The target is an OmpH family outer membrane protein from Fusobacterium.

Target sequence: MKKIVLLVFFILEIFSYASNKITTVDEGFLINNYEKTKKYNFLLEEKKRYLEEKYSLNFNDNVEELRKNEEYLEYEKLREEYVREIKSDVEWVMFLTCEEEFLFDKRLVLFGKTKDISKKTLKNLNKIYKFENQFKNFDKNKNLETLV

Starting minibinder: MLSEEEREFLLKLFKNAKKRLEKRIMKASSLRSVEARVDMMLLVAVEENIPKIEAGEYTKEDFEKLKEFAERV

This is the structural model for those sequences.
Amino acid sequence: MKKIVLLVFFILEIFSYASNKITTVDEGFLINNYEKTKKYNFLLEEKKRYLEEKYSLNFNDNVEELRKNEEYLEYEKLREEYVREIKSDVEWVMFLTCEEEFLFDKRLVLFGKTKDISKKTLKNLNKIYKFENQFKNFDKNKNLETLV
Amino acid sequence: MLSEEEREFLLKLFKNAKKRLEKRIMKASSLRSVEARVDMMLLVAVEENIPKIEAGEYTKEDFEKLKEFAERV
Repeated sequence: MKKIVLLVFFILEIFSYASNKITTVDEGFLINNYEKTKKYNFLLEEKKRYLEEKYSLNFNDNVEELRKNEEYLEYEKLREEYVREIKSDVEWVMFLTCEEEFLFDKRLVLFGKTKDISKKTLKNLNKIYKFENQFKNFDKNKNLETLV
Repeated sequence: MLSEEEREFLLKLFKNAKKRLEKRIMKASSLRSVEARVDMMLLVAVEENIPKIEAGEYTKEDFEKLKEFAERV
């Protein structure tokens, strides 16, 4: 067998190993399609309408005018807490879903095919949310049975 | 392809793993703890694999990996 054929085979193995698809995820897609995000946005909208009605706040006003109201400051704090929780959920589920050492945001890849785990990660996120709700409701029902 | 006996054995292991995970999650002091979050992710994996094992999607090569996973959970 010619040495050239062995060298080409060796180079192909290196390129095949080096050309393994990088793993990507679209974090914005995850955040926006996560069912908890939808729930929390609904809760924030309810709080906003409550504040607009009870305290005559106009959320189109200058933020500095809105921040003079202590209830608006609590709304901001709640919104920040929701954002942190959602980001934490997305980050740890991305970490546990990725089987590779590196994970890149899909928007950072201009060319080439990638192993995109966005849909799988979203599926895991929403299943985890479903479990959280199921186990939270189980614990609540258990406590009610104890009081009866 | 896995035999019927091998599939039934794996299904028993996975159903037992599901029960262990559910019990651990129910006993967790917080659903936000690292341990509970990992257990919920493991539960996702267990529930996903039960129908795949039933459908015969796995081969003889997969048997030991699935067995080890289900036993360790």

Every structure and binding change described here is a computational prediction that no measurement has confirmed.

## Variant 1: Arg32 to Tyr, Leu43 to Glu

The starting binder is the first template. Its loop residue Arg32 forms salt bridges with target Glu85, Asp89 and Glu132, while Leu43, on helix 2, rests against target Phe131 and Phe135. Changing Arg32 to Tyr and Leu43 to Glu produces far weaker predicted binding, and the template stays. No reliable bound structure emerges. Losing the salt bridges or putting a charge against aromatic rings could each be responsible.

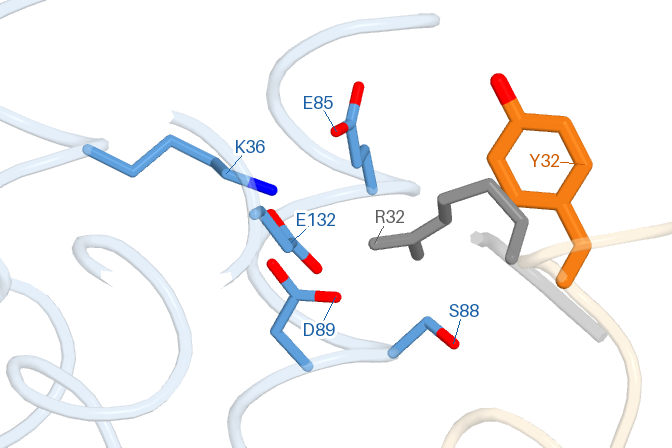
Arg32 to Tyr, overlaid on the template's pose, with the old side chain gray, the new one orange, and target Glu85, Asp89 and Glu132 blue. Here and below, any dashes link polar atoms that lie close in one sampled model; the description keeps to bonds found in a majority of the models.

## Variant 2: Arg32 to Pro

This time only the salt-bridging arginine changes. After Arg32 to Pro, the binder likely binds far more loosely, so the replacement is dropped. Its placement on the target is again uncertain. Proline cannot pair with the target's acidic groups, and its rigid backbone may also distort the loop.

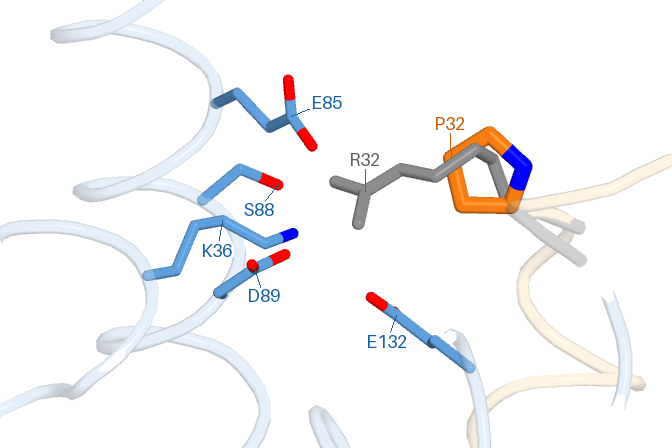
Arg32 to Pro, overlaid on the template's pose beside target Glu85, Asp89 and Glu132.

## Variant 3: Leu31 to Gln

Leu31, in the same loop, lies against target Glu132, Phe135 and Lys136. The binding outlook for Leu31 to Gln is likely negative, and leucine stays. Glutamine only grazes Phe135, suggesting that a polar amide is a poor substitute for hydrocarbon against this ring and the neighbouring side-chain stems.

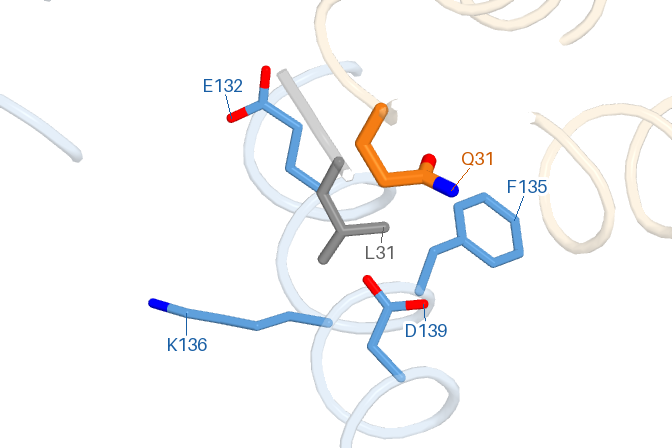
Leu31 to Gln, with target Glu132, Phe135 and Lys136.

## Variant 4: Ala45 to Gln

Ala45 sits on helix 2 without any lasting contact with the target. With Ala45 to Gln, the predicted affinity rises, and this variant becomes the template. Glutamine makes no consistent contact either, so the interface does not explain the gain.

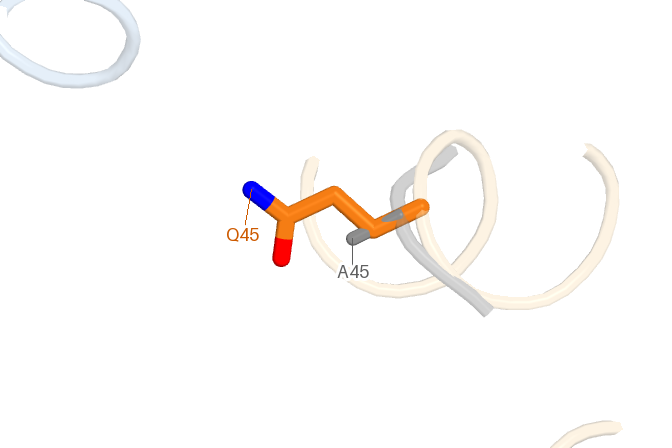
Ala45 to Gln, with no target residue near enough to draw.

## Variant 5: Arg32 to Leu

Arg32 to Leu puts a hydrocarbon in place of the charge that pairs with target Glu85, Asp89 and Glu132. The replacement appears strongly detrimental to predicted binding and is discarded. Leucine finds no stable partner, and binder Val34 loses touch with target Trp92. The acidic patch probably needs a positive charge, even with target Lys36 close by.

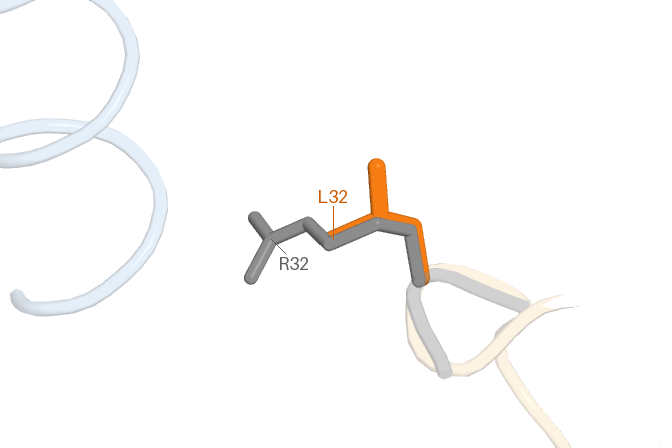
Arg32 to Leu, with the template overlaid on the variant's pose.

## Variant 6: Met26 to Ile

Met26, on helix 1, touches target Phe135 and Phe138. The Met26 to Ile variant is predicted to bind about equally well, so the template is unchanged. Isoleucine reaches the same rings, which suggests that the exact side-chain shape matters little here.

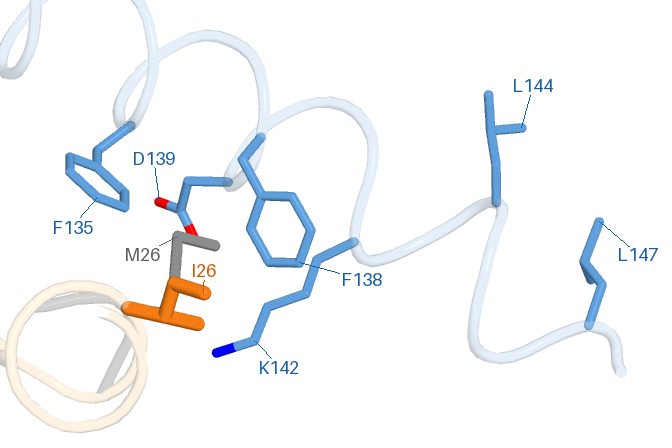
Met26 to Ile, with target Phe135 and Phe138.

## Variant 7: Arg37 to Leu, Glu48 to Arg

On helix 2, Arg37 hydrogen-bonds to target Ser88 and leans on Trp92, while binder Glu48 forms salt bridges with target Lys123 and Lys127. What Arg37 to Leu and Glu48 to Arg produce together is much weaker computed binding, and neither is kept. The complex cannot be modelled with confidence. Leucine's side chain cannot hydrogen-bond, and arginine would likely repel the lysines, but the effects cannot be separated.

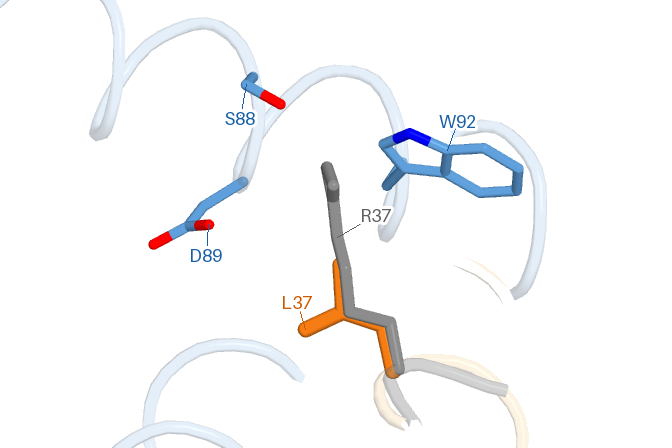
Arg37 to Leu, overlaid on the template's pose beside target Ser88, Asp89 and Trp92.

## Variant 8: Leu43 to Gly

Leu43 covers target Phe131 and Phe135. After Leu43 to Gly, the binder likely holds on far more loosely, and the template stands. No dependable binding arrangement is found. Removing the side chain probably leaves the rings uncovered, and glycine may also destabilize helix 2.

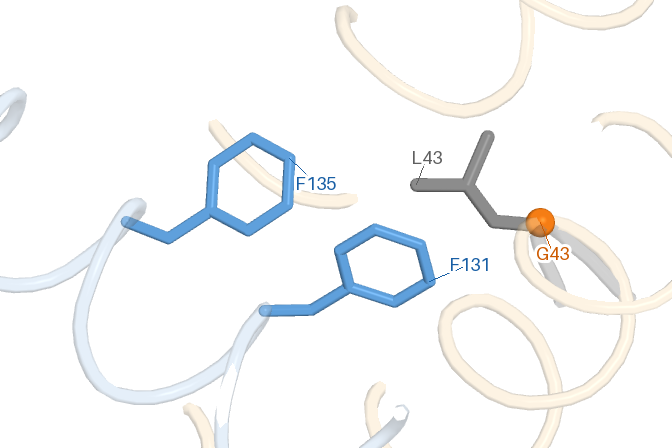
Leu43 to Gly, overlaid on the template's pose beside target Phe131 and Phe135.

## Variant 9: Met41 to Leu

Met41, on helix 2, nestles against target Leu96, Asn124 and Ile128. For Met41 to Leu, the predicted outlook is negative, so methionine stays. Leucine meets the same residues, but the binder shifts and its Arg37 loses the hydrogen bond to target Ser88. The shorter side chain may reach this surface only by pulling the helix out of position.

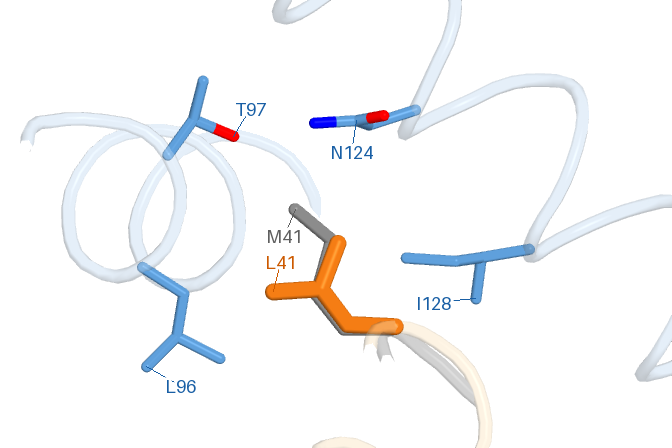
Met41 to Leu, with target Leu96, Asn124 and Ile128.

## Variant 10: Leu31 to Val, Arg32 to Lys

In the template's loop, Leu31 touches target Glu132 and Phe135, and Arg32 pairs with the acidic patch. With Leu31 to Val and Arg32 to Lys, the computed affinity falls, and both are dropped.

Valine touches target Phe135 and Lys136, while lysine keeps a salt bridge only to Glu85. The binder moves: its Arg37 trades target Ser88 for a salt bridge to Asp89, and its Leu43 leaves Phe135. Lysine may not span the patch as arginine's broad guanidinium group does, though valine could share the blame.

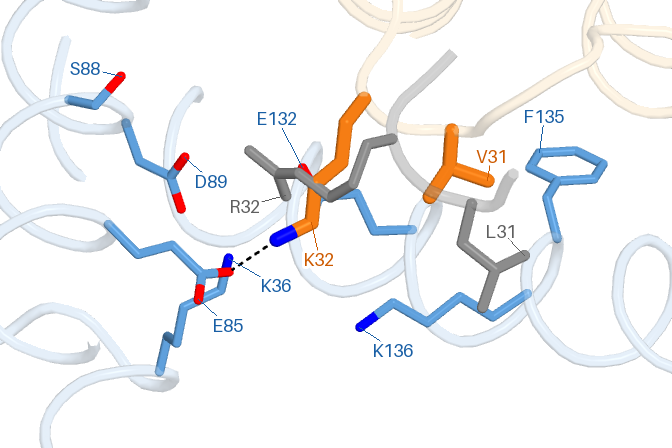
Leu31 to Val and Arg32 to Lys, with target Glu85, Asp89, Glu132, Phe135 and Lys136.

## Variant 11: Glu47 to Ile

Glu47, on helix 2, lies alongside target Phe131. Glu47 to Ile appears detrimental to modelled binding and is not adopted. Isoleucine still touches the ring, but binder Glu48 loses its salt bridge to target Lys123. Glutamate may suit this spot because its stem can meet the ring while its tip stays in water.

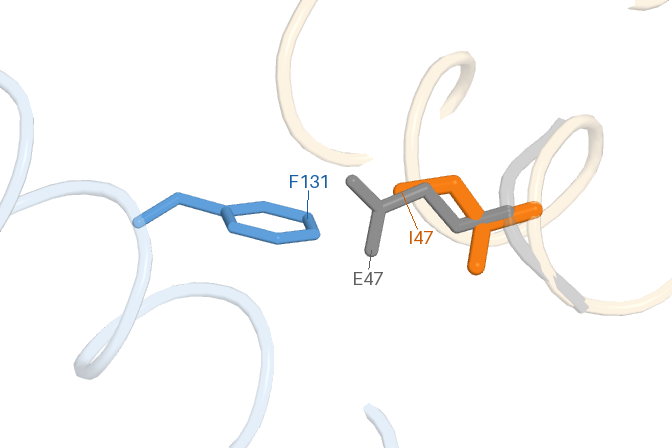
Glu47 to Ile, with target Phe131.

## Variant 12: Arg37 to Ser

Binder Arg37 reaches both Ser88 and Trp92 of the target. The Arg37 to Ser variant is expected to bind far worse, so arginine stays. Serine hydrogen-bonds to Trp92 and touches Leu96, but the binder is displaced, separating its Glu22 from target Phe135 and its Arg32 from target Glu85. A short polar group apparently cannot stand in for arginine's reach.

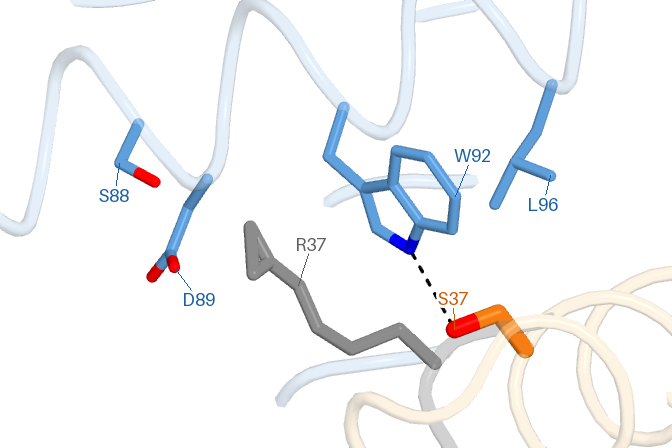
Arg37 to Ser, with target Ser88, Trp92 and Leu96.

## Variant 13: Arg37 to Tyr

Arg37 to Tyr puts an aromatic ring where arginine meets target Ser88 and Trp92. It produces much weaker predicted binding and is set aside. There is no trustworthy bound model to inspect. Bulk and a hydroxyl seem insufficient, perhaps because the site needs a flexible chain with a positive tip.

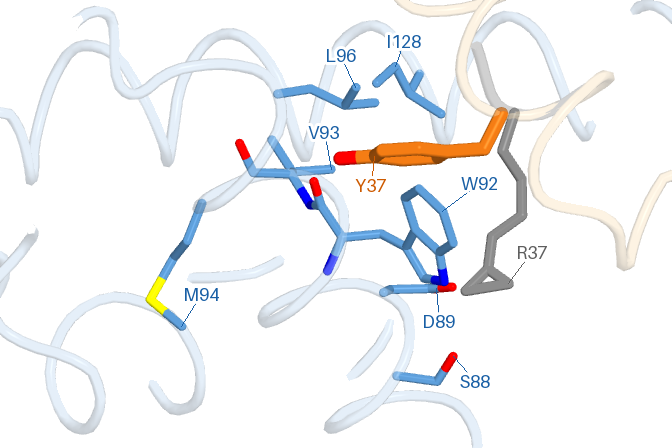
Arg37 to Tyr, overlaid on the template's pose beside target Ser88, Asp89 and Trp92.

## Variant 14: Val44 to Met

Val44, on helix 2, fits against target Lys127 and Phe131. After Val44 to Met, the binder likely binds much more loosely, and valine is retained. Methionine touches Asn124 and Lys127 but leaves Phe131. The binder shifts, and target Lys127 switches its salt bridge from binder Glu48 to Glu47. The longer side chain probably keeps the helix from seating closely.

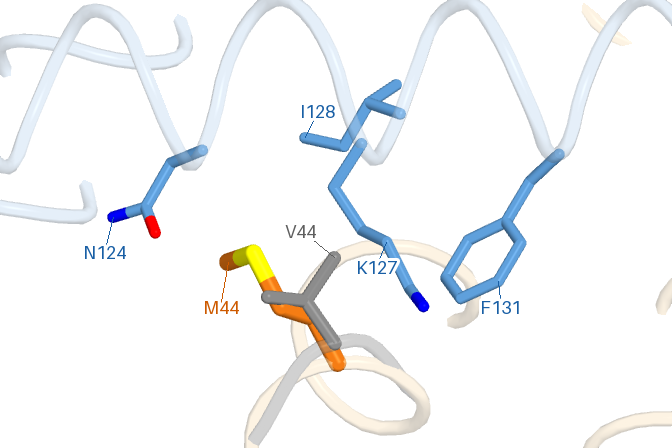
Val44 to Met, with target Asn124, Lys127 and Phe131.

## Variant 15: Met26 to Arg, Leu43 to Tyr

Both positions face the target's phenylalanines: Met26 touches Phe135 and Phe138, and Leu43 touches Phe131 and Phe135. The binding outlook for Met26 to Arg with Leu43 to Tyr is likely positive, and both join Gln45 in the template.

Each new residue keeps its predecessor's partners. Binder Arg37 gains a salt bridge to target Asp89, and binder Met40 and Val44 pick up target Phe135 and Ile128 respectively, as Leu31 and Met41 release them. Tyrosine may pack well among the rings, and arginine can lie against aromatic faces, but neither can be credited alone.

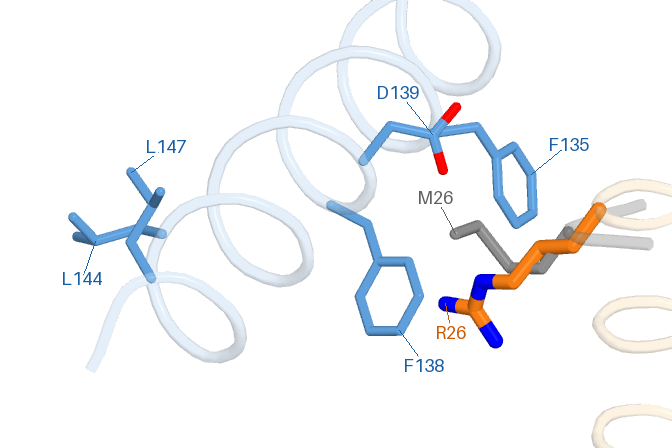
Met26 to Arg, with target Phe135, Phe138 and Asp139.

## Variant 16: Tyr43 to Phe, Glu47 to Leu

Binder Tyr43 touches target Phe131 and Phe135, and Glu47 also meets Phe131. With Tyr43 to Phe and Glu47 to Leu, the predicted affinity falls sharply, so the template stays. Those ring contacts persist, while binder Met41 regains target Ile128 and binder Glu22 loses Phe135. Such modest changes hardly explain the drop. The missing hydroxyl or carboxylate may matter, the latter echoing variant 11.

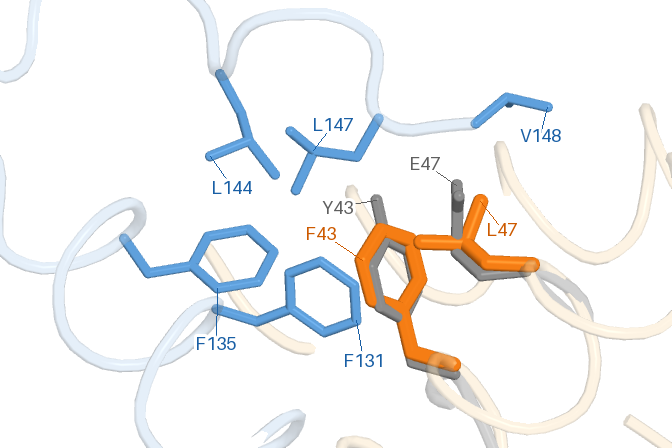
Tyr43 to Phe and Glu47 to Leu, with target Phe131 and Phe135.

## Variant 17: Tyr43 to Val

Tyr43 to Val shrinks the side chain that spans target Phe131 and Phe135. It appears highly detrimental to computed binding and is rejected. Valine reaches only Phe131. Binder Met40 also loses Phe135, and Glu48 no longer rests against target Lys127. New contacts elsewhere, including binder Leu31 with target Lys136, do not compensate. Position 43 probably needs enough bulk to cover both rings.

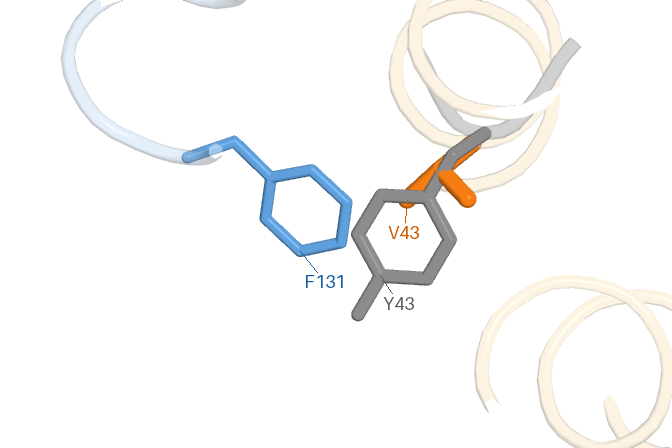
Tyr43 to Val beside target Phe131, with the template overlaid on the variant's pose.

## Variant 18: Met40 to Leu, Met41 to Phe

On helix 2, Met40 sits among target Ile128, Phe131, Glu132 and Phe135, while Met41 touches target Leu96 and Asn124. The variant with Met40 to Leu and Met41 to Phe is predicted to bind better and becomes the template.

Leucine keeps the same partners, and phenylalanine adds target Thr97 and Ile128. Binder Gln45 now hydrogen-bonds to target Asn124 and binder Leu31 touches Lys136, although Arg37 loses its salt bridge to target Asp89. The ring plausibly fills its site more fully, but leucine may contribute too.

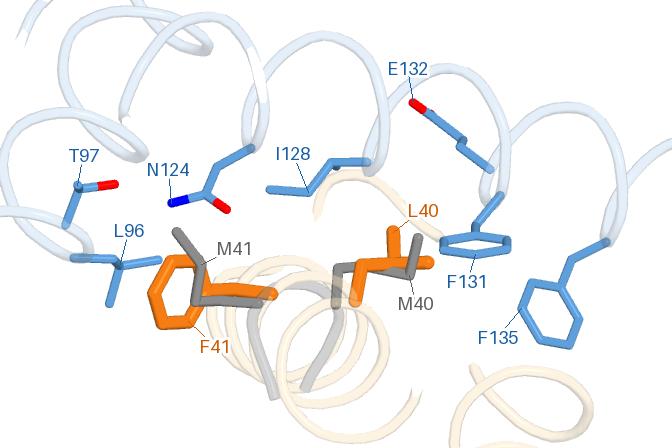
Met40 to Leu and Met41 to Phe, with target Leu96, Thr97, Asn124, Ile128 and Phe131.

## Variant 19: Arg26 to Leu

Binder Arg26 lies against target Phe135 and Phe138. What Arg26 to Leu produces is essentially unaltered predicted binding, and arginine stays. Leucine touches the same rings, so the charge seems dispensable. That points toward Tyr43 as the source of the gain in variant 15, without proving it.

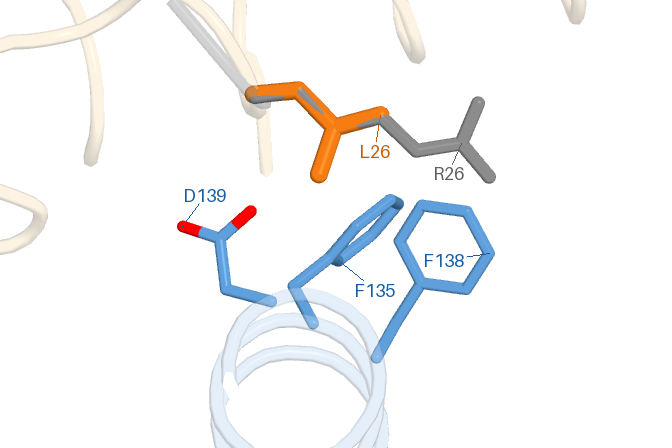
Arg26 to Leu, with target Phe135, Phe138 and Asp139.

## What the predictions favor

The best design is variant 18, predicted to bind far better than the start, with a confidently modelled interface. It carries Met26 to Arg, Met40 to Leu, Met41 to Phe, Leu43 to Tyr and Ala45 to Gln.

Final sequence: MLSEEEREFLLKLFKNAKKRLEKRIRKASSLRSVEARVDLFLYVQVEENIPKIEAGEYTKEDFEKLKEFAERV

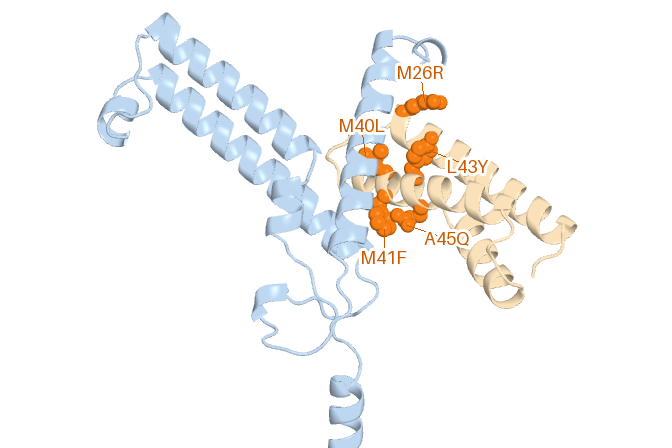
The final complex, with the target pale blue, the binder pale orange and side chains that differ from the start as orange spheres.

The predictions favor a binder whose helix 2 covers the target's hydrophobic surface at Leu96, Ile128, Phe131 and Phe135. That means Leu40 paired with Phe41, a large side chain such as tyrosine at 43, and a compact valine at 44. Leucine is preferred at loop position 31, while position 26 accepts methionine, isoleucine, arginine or leucine.

They also favor arginine at binder position 32, facing the acidic patch around target Asp89, and at 37, reaching target Ser88 and Trp92. Further along the helix, polar residues fit: Gln45 by target Asn124, Glu47 by Phe131, and Glu48 opposite Lys123 and Lys127.

The predictions argue against replacing Arg32 or Arg37, shrinking position 43, lengthening 44, or using glutamine at 31, leucine at 41 or a hydrocarbon side chain at 47. Several of these keep local contacts yet disturb others, so judge each replacement across the whole interface.